# Side-chain edits in a minibinder against a Bacillales competence protein

Target sequence: MEKIVTNYTINSNTMALLPAKNIEYDTIVIEQSRRLFVRKTPLELIKLACLAEFCTYEGIRCAVMHHTGWQKKVPIPINKNKSIYAFPTHAPTHFRCAWIFSNHVMEIKRRHSIEKPTIQSVITFKNGEHLDMNESYHILEKQMHRTNMCLLRFPSRLSGPMFHQEMGVGMKELYYGKEFMDDSDLELK

Starting binder sequence: MTEDELAAELAGDYLIDQYAQADPGLTDRRLARLAVRELKGKYSPEALAAFREFARDNFGDDADDDQ

A model of the two together, with the target as the first chain:
């Protein structure tokens, strides 16, 4: 039984967000054991997931762009420690843009369907489910590679609590106590 | 986006994949250029422009494209 909901929290079971051309919902969410229909766009769900990690989507995107030089279709490592990282299949504002959570992907293969000739590839997830895609193998594999490179280059941002030394500007402020610790942006390695 | 624009995008993506499979050493820039050349004359200038935008989004028109 499929449900239509207004809110959905991206989690470690989330495998894909597919845009829907439907007046009743905007996203088909594919989880390992179920599908949901959500009245928020895929990009809105991604942005909310970033906020749930106390980061903004724009900030995470900007950091990835800074470290990789990529300007388009930038993968988003929402929470590396929970293995929640996704790549877009198109520009994120494009109405066909899907988001694929790369840690759930086992392989991508070329696929042609006579019944649905716009299908060019299939994603096989680690749980054995298949997802037919209109995007080519080349495009999707490139995004998989970029996402893996992002993970290799970015150490875990949640390495544990630390107190930042702020003796220079000191304790003069009632600002955020951890001096805006921004652990997600500090690359100590 | 019109049906013609979508058709050009899908056709171009298919061509890029075919070219990449045939010669894994081709850069993304060369793949896109080959696809544009094949699509010329088969699609309207408007649809071809949509494919060029698709190619920039996937491969970066200023980073890896041959000027």
């Amino acid at each position: 039984m499929e449900k239509i909901v207004t809110n959905y929290t991206i989690n470690s079971n989330t495998m894909a967000l597919l845009p829907a051309k439907n007046i009743e919902y905007d996203t088909i969410v594919i989880e390992q054991s179920r599908r949901l229909f959500v009245r928020k766009t895929p990009l809105e769900l991604i942005k909310l997931a970033c906020l749930a990690e106390f980061c903004t989507y724009e900030g995470i995107r900007c950091a990835v762009m800074h470290h990789t030089g990529w300007q388009k279709k930038v993968p988003i490592p929402i929470n590396k420690n929970k293995s929640i990282y996704a790549f877009p299949t198109h520009a994120p504002t494009h109405f066909r843009c899907a988001w694929i959570f790369s840690n759930h992907v086992m392989e991508i293969k070329r696929r042609h369907s006579i019944e649905k000739p716009t299908i060019q590839s299939v994603i096989t997830f680690k749980n054995g489910e298949h997802l037919d895609m209109n995007e080519s193998y080349h495009i999707l594999e490139k995004q998989m590679h970029r996402t893996n490179m992002c993970l290799l280059r970015f150490p875990s941002r949640l390495s544990g609590p630390m107190f930042h030394q702020e003796m220079g500007v000191g304790m003069k402020e009632l600002y955020y106590g951890k001096e805006f610790m921004d652990d997600s942006d500090l690359e100590l390695k | 986006m019109t049906e013609d624009e979508l058709a050009a995008e899908l056709a171009g993506d298919y061509l890029i994949d075919q070219y990449a499979q045939a010669d894994p050493g081709l850069t993304d820039r060369r793949l896109a250029r080959l696809a544009v050349r094949e699509l010329k004359g088969k699609y309207s200038p408007e649809a071809l422009a949509a494919f060029r935008e698709f190619a920039r989004d996937n491969f970066g028109d200023d980073a890896d494209d041959d000027q």

The 67-residue binder lies across target R96, T118 and Q120, the S136–K142 stretch, and nearby R110 and K73. The site combines basic side chains, exposed backbone and hydrophobic I139. All structures and outcomes here come from computation, not experiment. Each design is compared with the parent sequence, the best one so far.

## D57L and N58M

The edits are D to L at position 57 and N to M at 58. Binder D57 grazes target K72, K73 and A91, while N58 hydrogen-bonds to K73 and contacts I139. Given these edits, the binder will likely bind far worse. L57 only brushes K72, and M58 keeps its contacts without the hydrogen bond. Removing polar partners beside two lysines may be the cost.

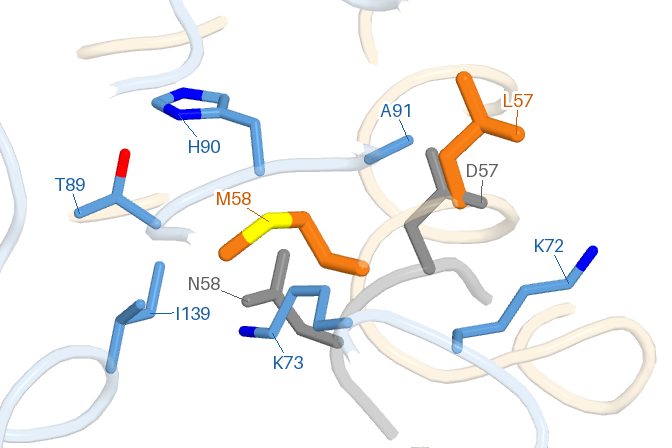
N58M and D57L near target K72, K73 and I139, with old side chains gray, new ones orange and target residues blue. Each close-up shows one of several predicted models, with close polar atoms joined by dashes; the discussion ignores those that don't recur across predictions.

## Y14I, D17E and F59Q

Y becomes I at position 14, D becomes E at 17, and F becomes Q at 59. Y14's backbone bonds to target Q120, D17 pairs with R110 and bonds to the H138 backbone, and F59 rests against H138, I139 and K142. Predicted binding deteriorates sharply. No reliable placement emerges, so the responsible edit is unknown.

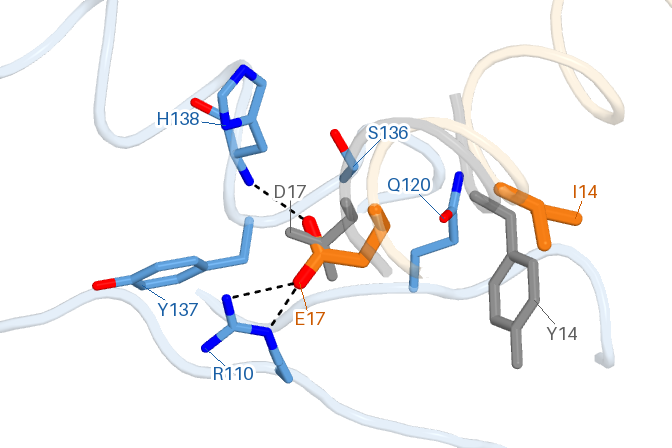
D17E and Y14I with target R110, Q120 and H138.

## I16L, Q21A and D28P

This design changes I to L at position 16, Q to A at 21, and D to P at 28. I16 touches target H138, Q21 touches R110, and D28 hydrogen-bonds to H138 and pairs with K142. The edits are expected to weaken binding greatly. The binder's position becomes uncertain. Proline cannot replace aspartate's polar bonds and may disturb the second helix.

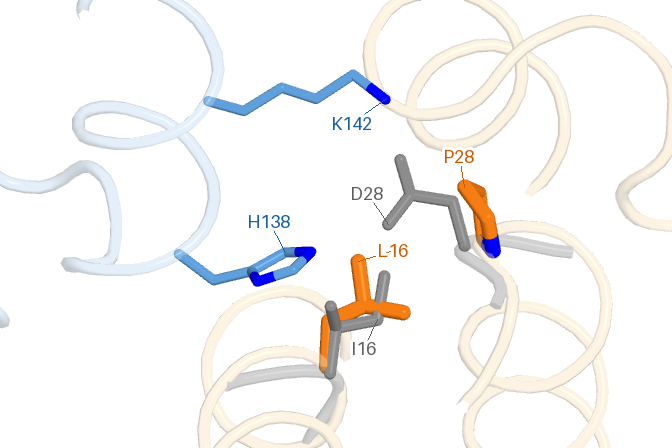
D28P and I16L, overlaid on the parent pose, with target H138 and K142.

## L10Y and D13Q

The edits are L to Y at position 10 and D to Q at 13. L10 contacts target T118 and bonds through its backbone to Q120, while D13 hydrogen-bonds to both the side chain and backbone of S136. This pair badly hurts computed binding. Y10 reaches R96 and N134. Q13 meets I139 but keeps only the backbone bond to S136, and binder A20 leaves H138. Glutamine may fit S136 less well.

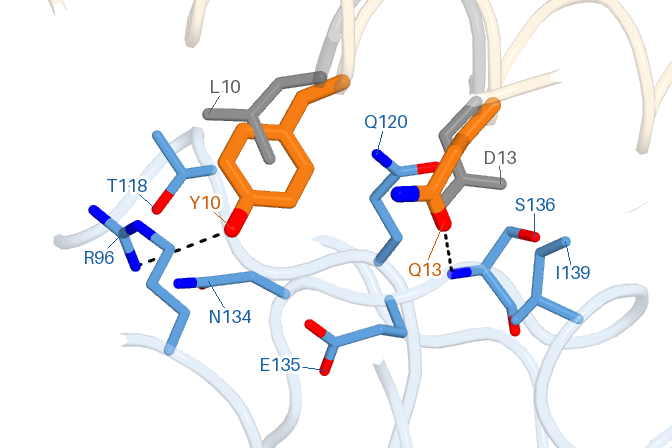
D13Q and L10Y with target R96, N134, S136 and I139.

## E9D, F54E and F59R

E becomes D at position 9, F becomes E at 54, and F becomes R at 59. E9 skims target H90, and both phenylalanines lie against I139. The complex is predicted to form far less readily. No dependable pose results, plausibly because charged groups replace the rings covering hydrophobic I139.

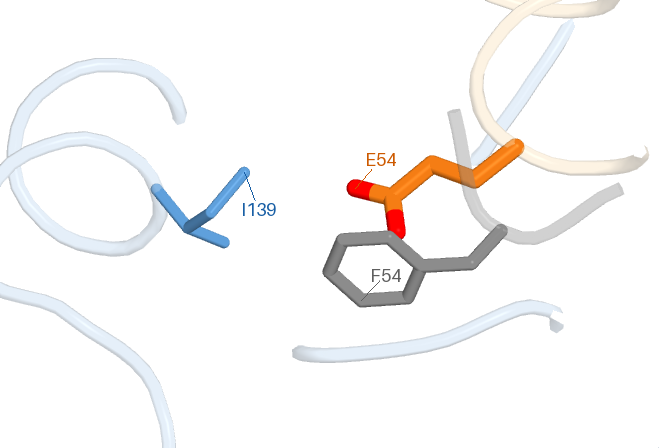
F54E, overlaid on the parent pose, with target I139.

## D17V and F54Y

The edits are D to V at position 17, which engages target R110, S136 and H138, and F to Y at 54, beside I139. In the model, this binder falls far short of the parent sequence. Its placement is unresolved. Valine cannot form D17's salt bridge, though the tyrosine may also contribute.

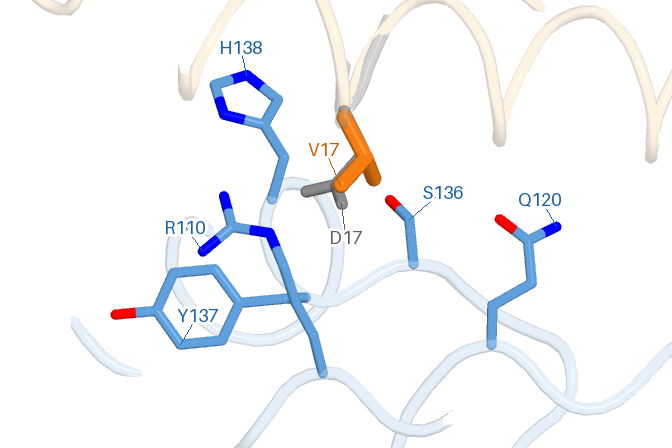
D17V, overlaid on the parent pose, with target R110, S136 and H138.

## E9D and R56T

This design changes E to D at position 9 and R to T at 56. The original residues only graze target H90 and K72, respectively. The edited binder will likely bind much worse. It finds no convincing pose, which such faint contacts do not explain.

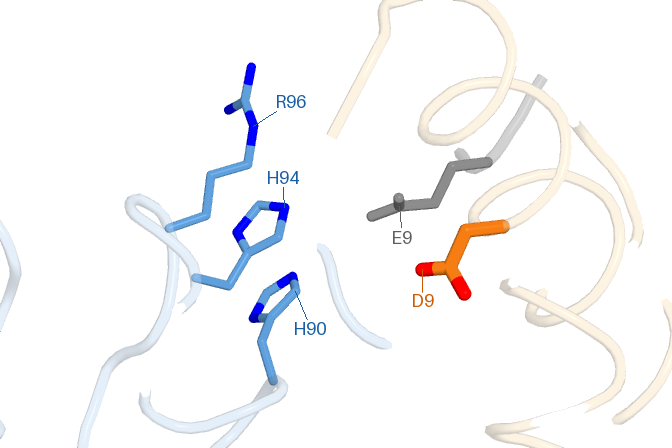
E9D with target H90, H94 and R96.

## L10F and N58A

L becomes F at position 10, beside target T118, and N becomes A at 58, which bonds to K73. Predicted binding declines. The binder shifts, with F10 against T118 and Q120 and A58 against K142. New contacts elsewhere, including a salt bridge from binder E9 to K73, apparently do not offset the lost bonds to Q120 and K73.

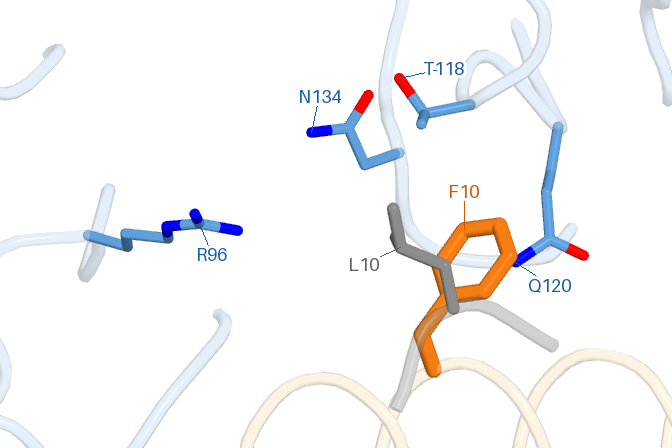
L10F with target R96, T118, Q120 and N134.

## L6E and D13S

The edits are L to E at position 6, which rests on target R96, and D to S at 13, the partner of S136. They are expected to weaken binding greatly. In a shifted pose, E6 pairs with R96, but S13 hardly reaches S136 and binder D17 loses its packing against H138. The new salt bridge seems insufficient to replace D13's hydrogen bonds.

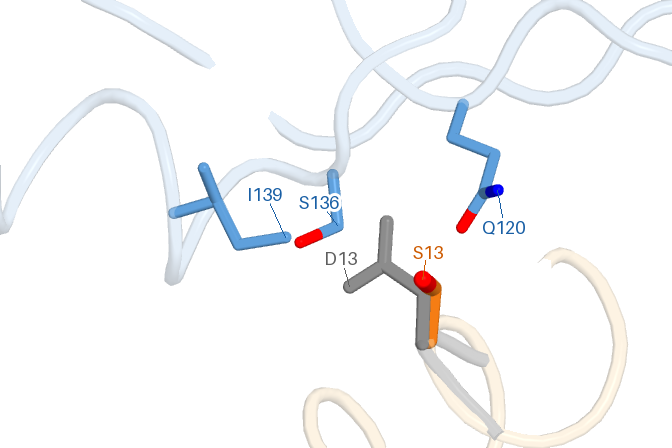
D13S with target Q120, S136 and I139, the parent overlaid on the new pose.

## L10Y, L31H and D57E

L becomes Y at position 10, L becomes H at 31, and D becomes E at 57. L10 touches target T118, L31 touches H138, and D57 lies at the fringe of K72, K73 and A91. This combination helps computed binding and becomes the parent sequence.

The pose shifts. Y10 spans T118 and N134, and E57 settles against K72, K73 and A91, probably aided by its extra length. H31 has no stable target contact. Binder I16 leaves H138, while D28 presses closer to it and D61 meets K72. No edit can be credited alone, but tyrosine's acceptance here points to D13Q as the likelier liability in their earlier pairing.

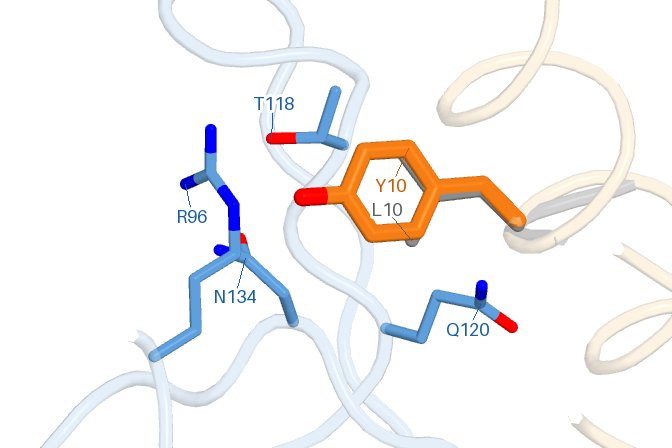
L10Y with target T118, Q120 and N134, the previous parent overlaid on the new pose.

## A20L and D28Q

The edits are A to L at position 20 and D to Q at 28. Both residues contact target H138, and D28 also pairs with K142. The complex is predicted to form much less readily. The binder has no well-defined position. Leucine may crowd H138, and glutamine lacks the charge for K142.

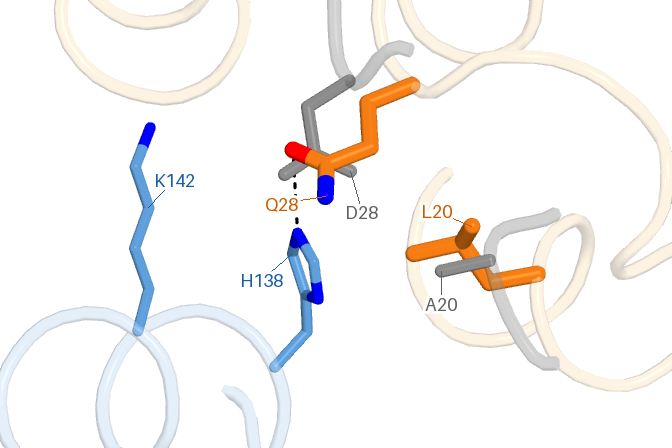
D28Q and A20L with target H138 and K142.

## L6F and Y10Q

L becomes F at position 6, beside target R96, and Y becomes Q at 10, which contacts T118 and N134. In the model, this design outperforms the parent sequence and replaces it. After a shift, F6 covers both R96 and T118. Q10 hydrogen-bonds to the backbones of T118 and N134 and retains the Q120 bond. The edits may be complementary, with the ring supplying packing and the amide satisfying exposed backbone.

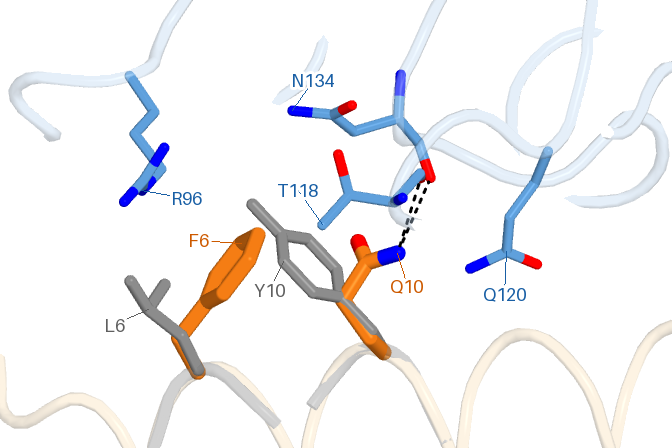
Y10Q and L6F with target R96, T118, Q120 and N134.

## D13N and D61S

This design changes D to N at position 13 and D to S at 61. D13 bonds to target S136. D61 now lies along W70, Q71 and K72, bonds to the backbone of the last two, and pairs with R146. With these edits, the binder will likely bind far worse. No trustworthy pose remains. Either lost carboxylate could be responsible on this basic surface.

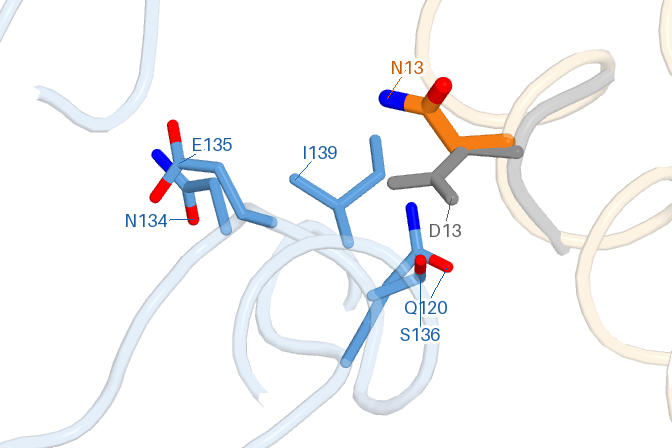
D13N with target Q120, S136 and I139.

## A20G and N58I

A becomes G at position 20, against target H138, and N becomes I at 58, against K73 and I139. Predicted binding drops steeply. G20 loses steady contact, and I58 moves to K142 and R146. Despite new contacts near the binder's N-terminus, F6 leaves T118 and Q10 loses its bonds to T118 and Q120. The original residues may help hold the binder in register.

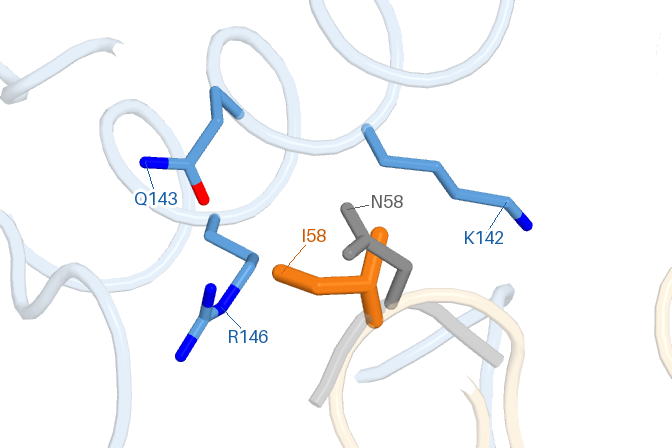
N58I with target K142 and R146, the parent overlaid on the new pose.

## D13Q and N58D

The edits are D to Q at position 13, the partner of target S136, and N to D at 58, the partner of K73. They are expected to weaken binding greatly. D58 forms a salt bridge with K73, but Q13 again loses the S136 side-chain bond. Binder D17 and D61 also lose bonds to the H138 and K72 backbones, suggesting that one charge pair cannot repay a disturbed network.

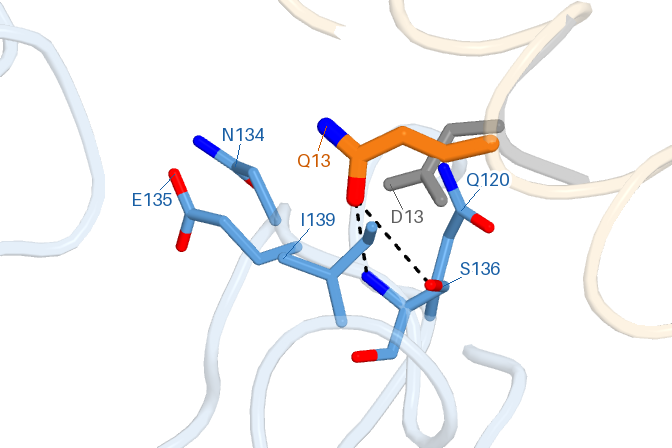
D13Q with target E135, S136 and I139.

## The best design and what the target favors

The best design carries L6F, L10Q, L31H and D57E. It has a confidently modelled interface and is predicted to bind far better than the starting binder.

Final binder sequence: MTEDEFAAEQAGDYLIDQYAQADPGLTDRRHARLAVRELKGKYSPEALAAFREFARENFGDDADDDQ

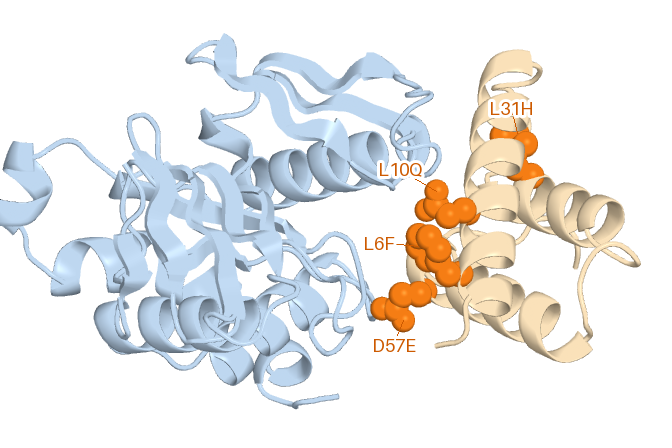
The final complex, with the target pale blue, the binder pale orange and changed side chains as orange spheres.

The predictions favor an aromatic ring at binder position 6 over target R96 and T118, together with glutamine at 10 for the T118 and N134 backbones. They favor aspartates at 13 for S136, 17 for R110, 28 for H138 and K142, and 61 for the W70–K72 loop and R146. Small A20 suits H138, F54 and F59 cover I139, and N58 and the longer acid E57 fit beside K73.

The predictions argue against neutralizing or lengthening those aspartates, putting charges against I139, resizing A20 or replacing N58, even when a new salt bridge appears. Because every design combines edits, these preferences for individual positions remain inferences.